# Mutating an antibody Fv against a DUF427 domain-containing protein

The starting design is an antibody Fv that sits on its target, a DUF427 domain-containing protein, mainly through its heavy-chain loops. All structures and binding effects described here are inferred by computation, not observed in experiments.

Target sequence: MGNKNSRPSAKSGGASMKSASWNGATLASSDKTEVVEGNQYFPPESLKREYLEASTTTSTCPWKGQAHYYNLKVDGKVNKDAAFYYPQPKDAAKQIKDHVAFWKGVTVK

Starting design: VH: QVQLQESGAGLVKPSETLSLTCGVAGGSISGYSWSWIRQPPGKGLEWIGEIYPDGSTNYNPSLKSRVTISVDTSKSQFSLKLSSVTAADTAVYYCARVHYKHIDPGGFDYWGQGTLVTVSS VL: DIQMTQSPSILSASVGDRVTITCRASQSLTNSVAWYQQKPGKAPTLVIYDSSTLQSGVPSRFSGTESGTEFTLTISSLQPDDFATYYCQQTGGYPFTFGQGTKLEIK

The two are predicted to dock like this:
């Protein structure tokens, strides 16, 4: 009953644990992801920030707002802009505020 | 599993409005973006526009003044209206789901079968 | 608008050949090109997205690459089922635009 103030999850399974991994490291693990457009968005508290490096890259989604990126760094290898999040999402995407999704070869299970 | 199906009149008179509906089955219409694309016979593809989950739209500037795209979530449908048609609007019209595996759209992962609309003078 | 110039317009090849279709964008794009296969009388089907990611269910003989403004679709060993018209599409800027198509004819 820990996080009563969390936004309701859109995922159908409710309790299903999801994890993201790359280059032998677990980047995030949570049962409270949000699913938008088929992407798993991990809550900010579930992130292993030792593997994340801020990126100056931004992009704009017409309905989610401006995306910001992290690089992944694992054992000296870098995956540029492989994680993204919305710090100030538009109203229709407010449930994923600060949640992080992964691409560019990151495995999400 | 997601299936899209276009429907509407296949023959439209010049100066009238072309009107099509896309039914979405086997998946949710909410939380995705949806597009219309057309292909004149024997020619290439042209993006018409799309509608986002917040109900806002983005239209090809070449068509913008004549295009309306809308969604009806209760019927699991979205629609296209193209006003003031001419023979140049004769094409196969496709509806499609926007593939958002990344921040930017990655293309269209599900397409309807397409419907030919002929503008006959 | 970002123009996509596709070459060749027609490509004739034999079963088993390695073939490459090229799209050139009017400006630099990153991870923003899709490739479609279209058979006569059918809707296009997604083959490659994000320039190099294979769509689920697409045979592994298909691959995509990018370098600055140049994007390629490669079929490593052409099969009879690959006879079709191929289109590239950029998704890096609005309006989305397509190349004019490459008709792949099997000799």
């Amino acid at each position: 009953m820990g996080n009563k103030n969390s936004r309701p999850s859109a995922k159908s399974g409710g309790a299903s644990m999801k994890s993201a991994s790359w280059n032998g490291a677990t980047l995030a693990s949570s049962d409270k992801t949000e699913v938008v457009e088929g992407n798993q968005y991990f809550p900010p508290e579930s992130l292993k920030r030792e593997y994340l490096e801020a990126s100056t890259t931004t992009s704009t989604c017409p309905w989610k707002g401006q995306a910001h990126y992290y690089n992944l760094k694992v054992d000296g290898k870098v995956n540029k802009d492989a994680a993204f999040y919305y710090p100030q999402p538009k109203d229709a995407a407010k449930q994923i505020k600060d949640h992080v999704a992964f691409w560019k070869g990151v495995t999400v299970k | 599993q997601v299936q899209l199906q276009e429907s509407g009149a296949g023959l439209v008179k010049p100066s009238e409005t072309l009107s099509l509906t896309c039914g979405v089955a086997g998946g949710s219409i909410s939380g995705y973006s949806w597009s219309w694309i057309r292909q004149p016979p024997g020619k290439g593809l042209e993006w018409i526009g799309e509608i986002y989950p917040d109900g806002s739209t983005n239209y090809n500037p070449s068509l913008k003044s004549r295009v309306t795209i809308s969604v009806d979530t209760s019927k699991s449908q979205f629609s296209l209206k193209l006003s003031s048609v001419t023979a140049a609007d004769t094409a196969v019209y496709y509806c499609a789901r926007v593939h958002y595996k990344h921040i930017d759209p990655g293309g269209f992962d599900y397409w309807g079968q397409g419907t030919l609309v002929t503008v006959s003078s | 608008d970002i123009q996509m110039t596709q070459s060749p317009s027609i490509l004739s090849a034999s079963v088993g050949d390695r073939v490459t279709i090229t799209c050139r964008a009017s400006q630099s794009l990153t991870n923003s090109v899709a490739w479609y296969q279209q058979k006569p009388g059918k809707a296009p089907t997604l083959v490659i997205y994000d320039s190099s990611t294979l769509q689920s269910g697409v045979p592994s003989r298909f691959s995509g690459t990018e370098s600055g403004t140049e994007f390629t679709l490669t079929i490593s060993s052409l099969q009879p089922d690959d006879f079709a018209t191929y289109y590239c599409q950029q998704t890096g800027g609005y309006p989305f635009t397509f190349g004019q198509g490459t008709k792949l004819e099997i000799k």

Residues are numbered sequentially along each chain. Heavy-chain Tyr32 (CDR-H1) and Tyr100 (CDR-H3) rest against target Glu37. In CDR-H2, heavy-chain Tyr52 and Pro53 meet the target loop bearing Pro62 and Trp63, while light-chain Tyr94 touches that same proline. Heavy-chain His102 and light-chain Asn31 contact target Trp103, and heavy-chain Ile103 lies on the target's strand residues Tyr69 and Phe84.

Each mutant is built from, and compared with, the best design so far, called the parent sequence.

## 1. Heavy-chain K101T and light-chain Y94F

As far as predicted binding goes, K101T with Y94F is neutral, and the parent sequence stays. Heavy-chain Lys101 only grazes target Asn39 and Trp103, and threonine makes no lasting contact. In CDR-L3, phenylalanine touches target Pro62 as tyrosine does, suggesting that the hydroxyl adds little.

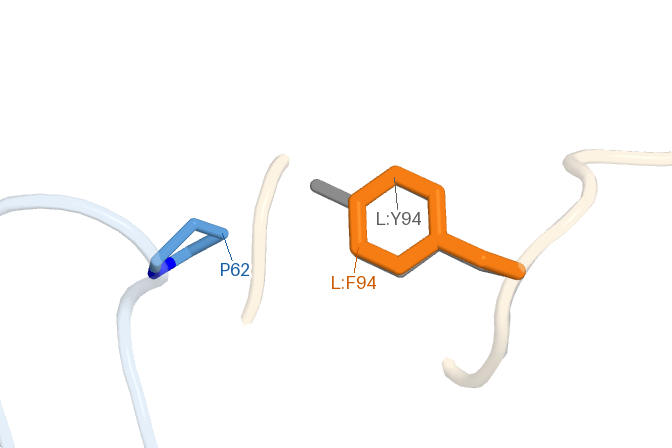
Light-chain Y94F beside target Pro62, with the old side chain in gray, the new one in orange and the target in blue. Throughout, dashed lines are the polar contacts of just the one model drawn; the text counts only contacts that most of the models share.

## 2. Heavy-chain S33Y and D104Y

My read on S33Y with D104Y is a large loss in predicted affinity, so neither is kept. Heavy-chain Ser33 brushes target Glu37 and Trp63, and heavy-chain Asp104 brushes target Thr60. Two bulky rings may not fit here, but the mutant cannot be placed reliably, so its contacts offer no explanation.

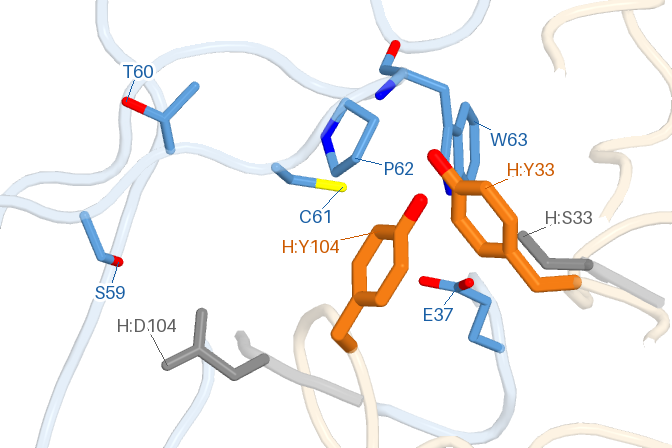
Heavy-chain S33Y and D104Y laid onto the parent's pose, near target Glu37, Thr60 and Trp63.

## 3. Heavy-chain Y52W and H102L

Introduced into this binder, Y52W and H102L are a neutral change for modelled binding and are not retained. Leucine keeps histidine's contact with target Trp103. The antibody sits differently, however, and heavy-chain residue 52 leaves target Pro62 and Trp63 to skim Ser6 and Glu37. Similar outcomes can conceal different interfaces.

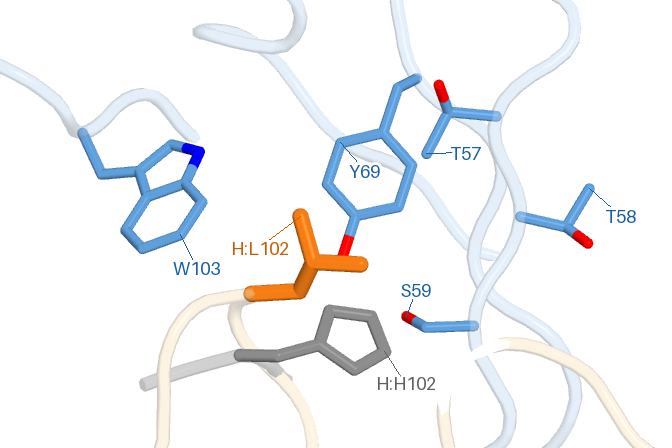
Heavy-chain H102L near target Tyr69 and Trp103, with the old binder laid onto the new pose.

## 4. Heavy-chain G31M and Y100N

With G31M and Y100N in place, predicted binding rises, and this mutant becomes the parent sequence. Heavy-chain Gly31 hardly reaches the target, whereas methionine lays a hydrophobic side chain against target Val36 and makes a backbone-to-backbone hydrogen bond with Glu37. Heavy-chain Asn100 still touches target Glu37 but loses tyrosine's backbone hydrogen bond to Asn39.

The antibody also shifts: heavy-chain Tyr32 meets target Gly38, heavy-chain Ser33 hydrogen-bonds to target Glu37, and heavy-chain Asp54 settles against target Trp63. The gain could come from either mutation or both.

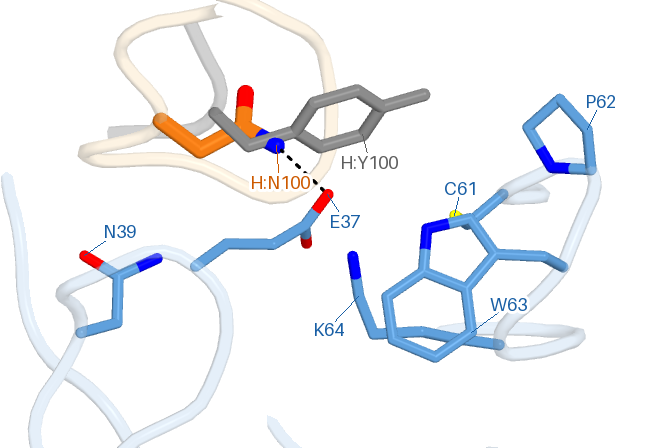
Heavy-chain Y100N among target Glu37, Asn39, Trp63 and Lys64.

## 5. Heavy-chain D54G and K101S

The D54G and K101S mutant is predicted to bind more loosely than the parent sequence and is dropped. Glycine gives up aspartate's packing against target Trp63 and only grazes Ala92. Serine, like the lysine before it, makes marginal contact. The recently gained contacts of heavy-chain Tyr32 and Ser33 also disappear. Uncovering target Trp63 is a plausible cost, though the pair does not isolate it.

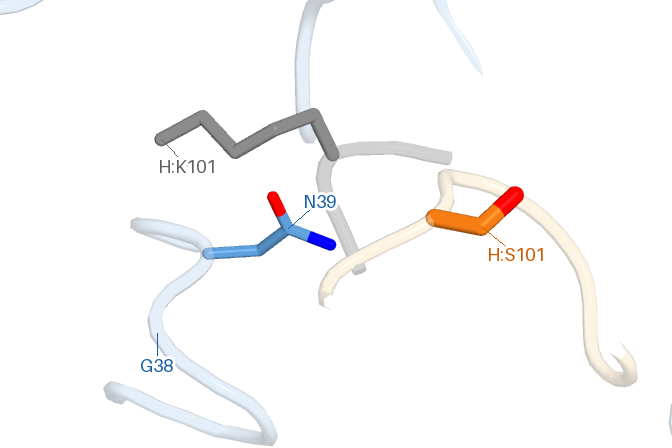
Heavy-chain K101S beside target Gly38 and Asn39.

## 6. Heavy-chain P53A and D54N

For binding the target, P53A with D54N is predicted to be strongly detrimental, and the parent sequence stands. Both original residues lean on target Trp63. The mutant sits differently, with alanine making no stable contact and asparagine just reaching target Arg7. Proline restricts the backbone, so its removal may loosen the shape of CDR-H2.

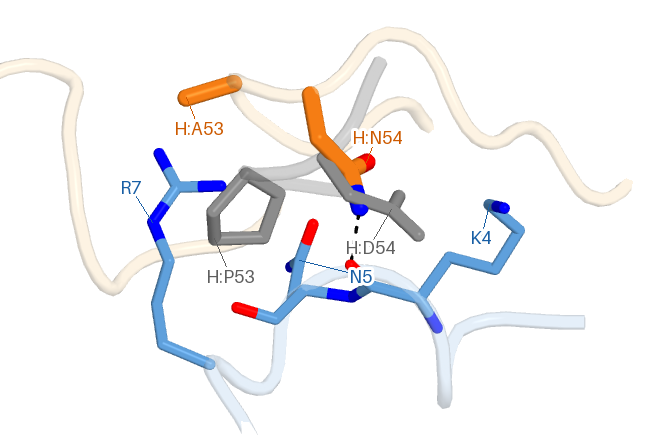
Heavy-chain P53A and D54N near target Lys4, Asn5 and Arg7, with the old binder laid onto the new pose.

## 7. Heavy-chain Y52H and N100R

I read Y52H with N100R as a gain in predicted affinity, and both enter the parent sequence. Histidine preserves tyrosine's packing against target Pro62 and Trp63 with a smaller ring. Where asparagine simply touches target Glu37, arginine adds a salt bridge and restores the backbone hydrogen bond to Asn39. This charge pairing plausibly helps, despite the positive charge of target Lys64 nearby.

Meanwhile, heavy-chain Tyr32 trades packing against target Gly38 for a hydrogen bond to its backbone, and heavy-chain Ser33 loses its bond to target Glu37.

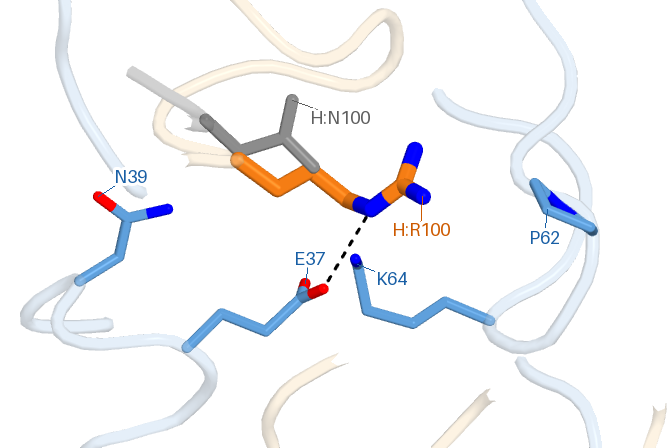
Heavy-chain N100R with target Glu37, Asn39, Pro62 and Lys64.

## 8. Heavy-chain P53L and H102Y

Introduced together, P53L and H102Y are a major setback for computed binding, and neither is kept. Leucine loses proline's contact with target Trp63. Heavy-chain His102 hydrogen-bonds to target Tyr69 and lies against both it and Trp103, whereas tyrosine only packs against Thr57 and Tyr69. The antibody shifts and heavy-chain Asp54 also leaves target Trp63, so the larger side chains may disturb the fit at both target tryptophans.

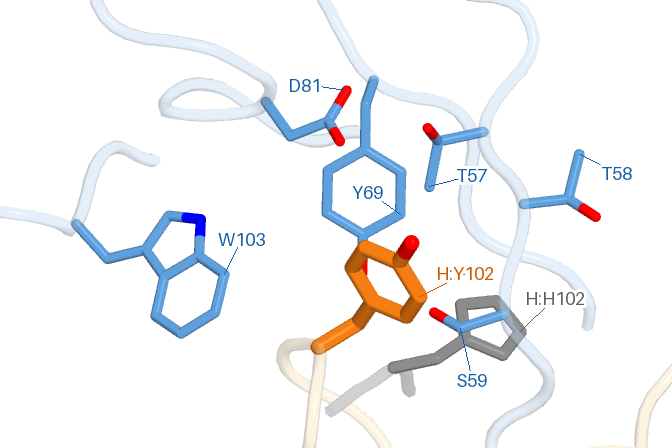
Heavy-chain H102Y near target Thr57, Tyr69 and Trp103, with the old binder laid onto the new pose.

## 9. Heavy-chain K101S and I103D

With K101S and I103D in place, modelled binding rises, and both are carried forward. In the parent, heavy-chain Ile103 lies against target Ser59, Thr60, Cys61, Ala67 and Tyr86. Aspartate keeps most of that packing while hydrogen-bonding to target Ser59 and Tyr86 and to the backbone of Thr60 and Cys61. Hydroxyls and backbone amides are natural partners for a carboxylate.

Serine gives up the hydrogen bonds that heavy-chain Lys101 by now makes with target Gly38 and Asn39. Since K101S also appears in the weaker mutant 5, aspartate is the likelier contributor, though it is not tested alone.

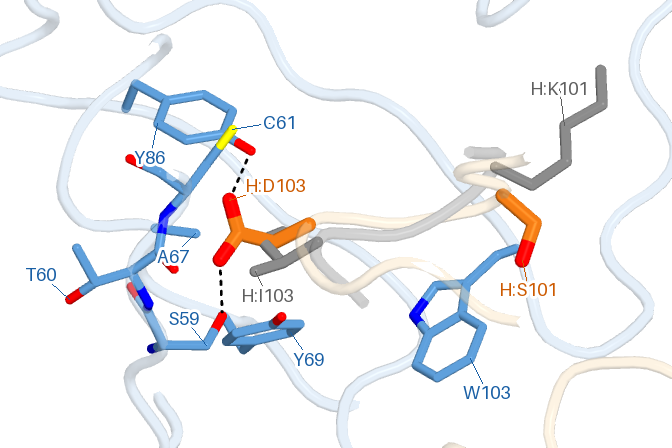
Heavy-chain I103D and K101S with target Ser59, Thr60, Cys61, Tyr86 and Trp103.

## 10. Heavy-chain H52W and D54L

The H52W and D54L mutant is expected to bind far more loosely than the parent sequence and is discarded. Both positions keep their contacts, with tryptophan adding target Cys61 and leucine adding target Ala92. Yet the antibody shifts, heavy-chain Met31 loses its backbone bond with target Glu37, and heavy-chain Asp103 leaves target Ala67. Extra bulk in one loop may cost the others their fit.

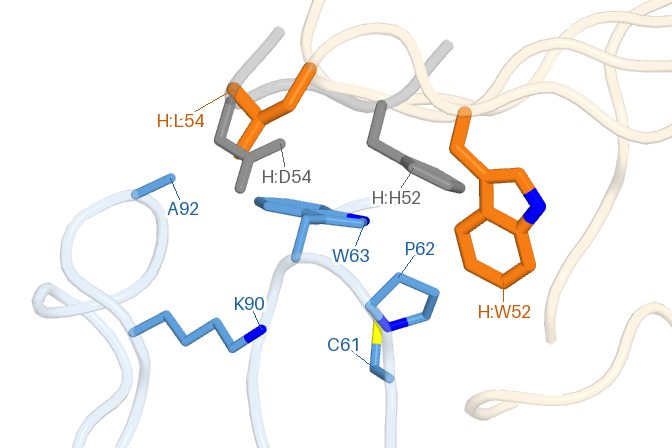
Heavy-chain H52W and D54L around target Cys61, Pro62, Trp63 and Ala92.

## 11. Heavy-chain R100Y and D103M

As far as computed binding goes, R100Y with D103M is highly detrimental, so the parent sequence stays. Tyrosine touches target Glu37 but lacks arginine's salt bridge and its backbone bond to Asn39. Methionine replaces aspartate's hydrogen-bond network with packing against target Phe84. Losing both polar anchors probably explains the result, though their shares cannot be separated.

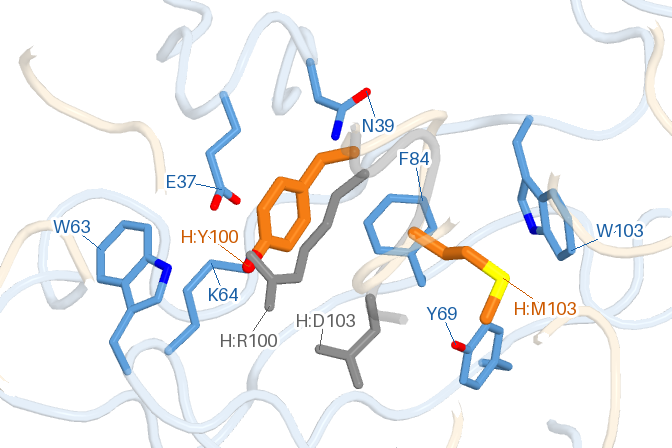
Heavy-chain R100Y and D103M with target Glu37, Asn39, Tyr69 and Phe84.

## 12. Heavy-chain P53V and S101M

My reading of P53V with S101M is a steep loss in predicted affinity, and both are dropped. Valine keeps proline's contact with target Trp63 and adds Glu37, while methionine, like serine, only skims the surface. Heavy-chain Ser33 regains its bond to target Glu37, but heavy-chain Tyr32 loses its bond to target Gly38, and heavy-chain Asp103 stops packing against target Tyr86. These modest changes do not fully explain so large a fall.

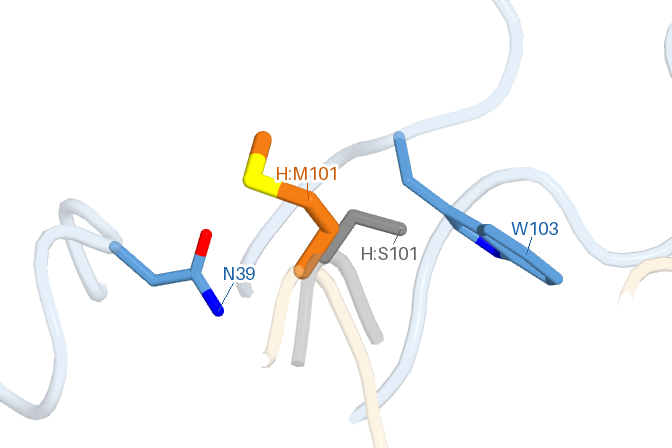
Heavy-chain S101M near target Asn39 and Trp103.

## 13. Heavy-chain P53V and S101H

In this binder, P53V with S101H is a severe setback for modelled binding, leaving the parent sequence unchanged. Histidine rests against target Trp103, which serine only brushes. Valine again touches target Glu37 and Trp63, and heavy-chain Tyr32 again loses its hydrogen bond. The shared P53V is the natural suspect, although both replacements for serine could also hurt.

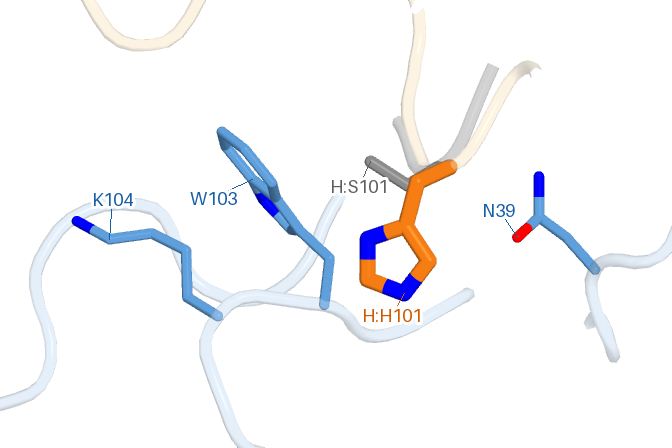
Heavy-chain S101H near target Asn39, Trp103 and Lys104.

## 14. Heavy-chain H52L and D104G

With H52L and D104G in place, predicted binding falls sharply, and neither is retained. Leucine contacts target Pro62 and Trp63 as histidine does, and glycine loses only aspartate's faint contacts with target Ser59 and Thr60. The contacts leave this result unexplained. A ring may matter at heavy-chain position 52, or glycine may make CDR-H3 too flexible.

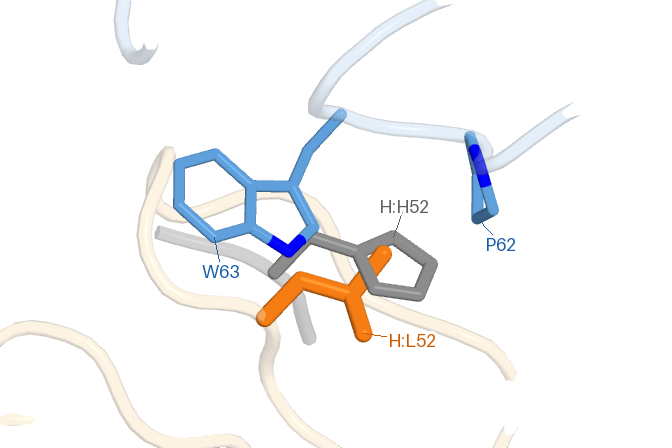
Heavy-chain H52L beside target Pro62 and Trp63.

## 15. Heavy-chain M31Y and P53I

The M31Y and P53I mutant is predicted to bind less tightly than the parent sequence and is set aside. Tyrosine keeps the backbone bond with target Glu37 but trades methionine's packing against Val36 and Trp63 for Pro8. Isoleucine retains proline's contact with target Trp63 and adds Glu37. As in the valine mutants, heavy-chain Tyr32 loses its bond to target Gly38, hinting that a branched residue here disturbs CDR-H1.

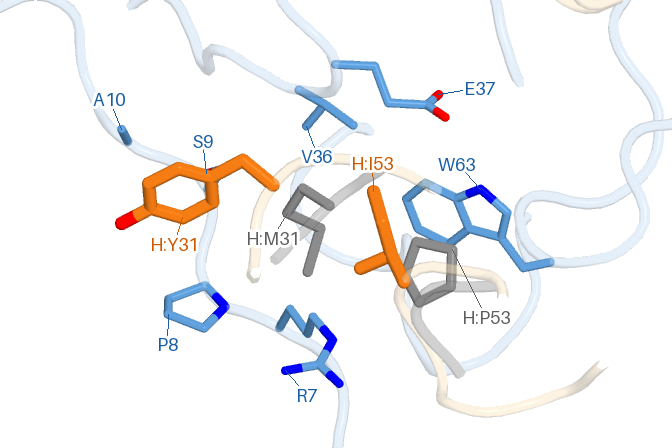
Heavy-chain M31Y and P53I with target Pro8, Val36, Glu37 and Trp63.

## The final design and what this target wants

The best design overall is mutant 9, carrying heavy-chain G31M, Y52H, Y100R, K101S and I103D with an unchanged light chain. It is predicted to bind far better than the start, and its interface is modelled with confidence.

Final design: VH: QVQLQESGAGLVKPSETLSLTCGVAGGSISMYSWSWIRQPPGKGLEWIGEIHPDGSTNYNPSLKSRVTISVDTSKSQFSLKLSSVTAADTAVYYCARVHRSHDDPGGFDYWGQGTLVTVSS VL: DIQMTQSPSILSASVGDRVTITCRASQSLTNSVAWYQQKPGKAPTLVIYDSSTLQSGVPSRFSGTESGTEFTLTISSLQPDDFATYYCQQTGGYPFTFGQGTKLEIK

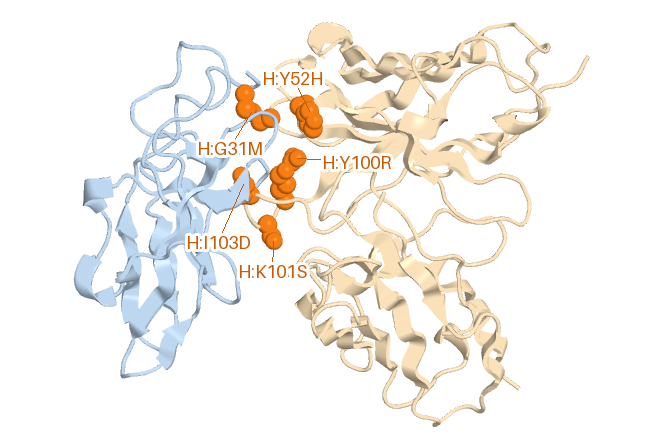
The whole final complex, with the target pale blue, the binder pale orange and the side chains that differ from the start as orange spheres.

The predictions favor two polar anchors in CDR-H3: a positive heavy-chain Arg100 paired with target Glu37, and a short hydrogen-bond acceptor, heavy-chain Asp103, facing target Ser59, Tyr86 and the backbone of Thr60 and Cys61.

Around target Trp63, they favor a flexible hydrophobic side chain at heavy-chain position 31, which also covers target Val36, and a compact CDR-H2 with heavy-chain His52, Pro53 and Asp54. Heavy-chain Tyr32 holds target Glu37 and Gly38, while heavy-chain His102 and light-chain Asn31 cover target Trp103. A small serine suffices at heavy-chain position 101.

Because the mutations come in pairs, single-position lessons remain inferences. Still, the predictions argue against crowding CDR-H2, making the polar anchors hydrophobic, or replacing heavy-chain Pro53, Asp54 or Asp104, since every mutant that alters one of those three fares worse.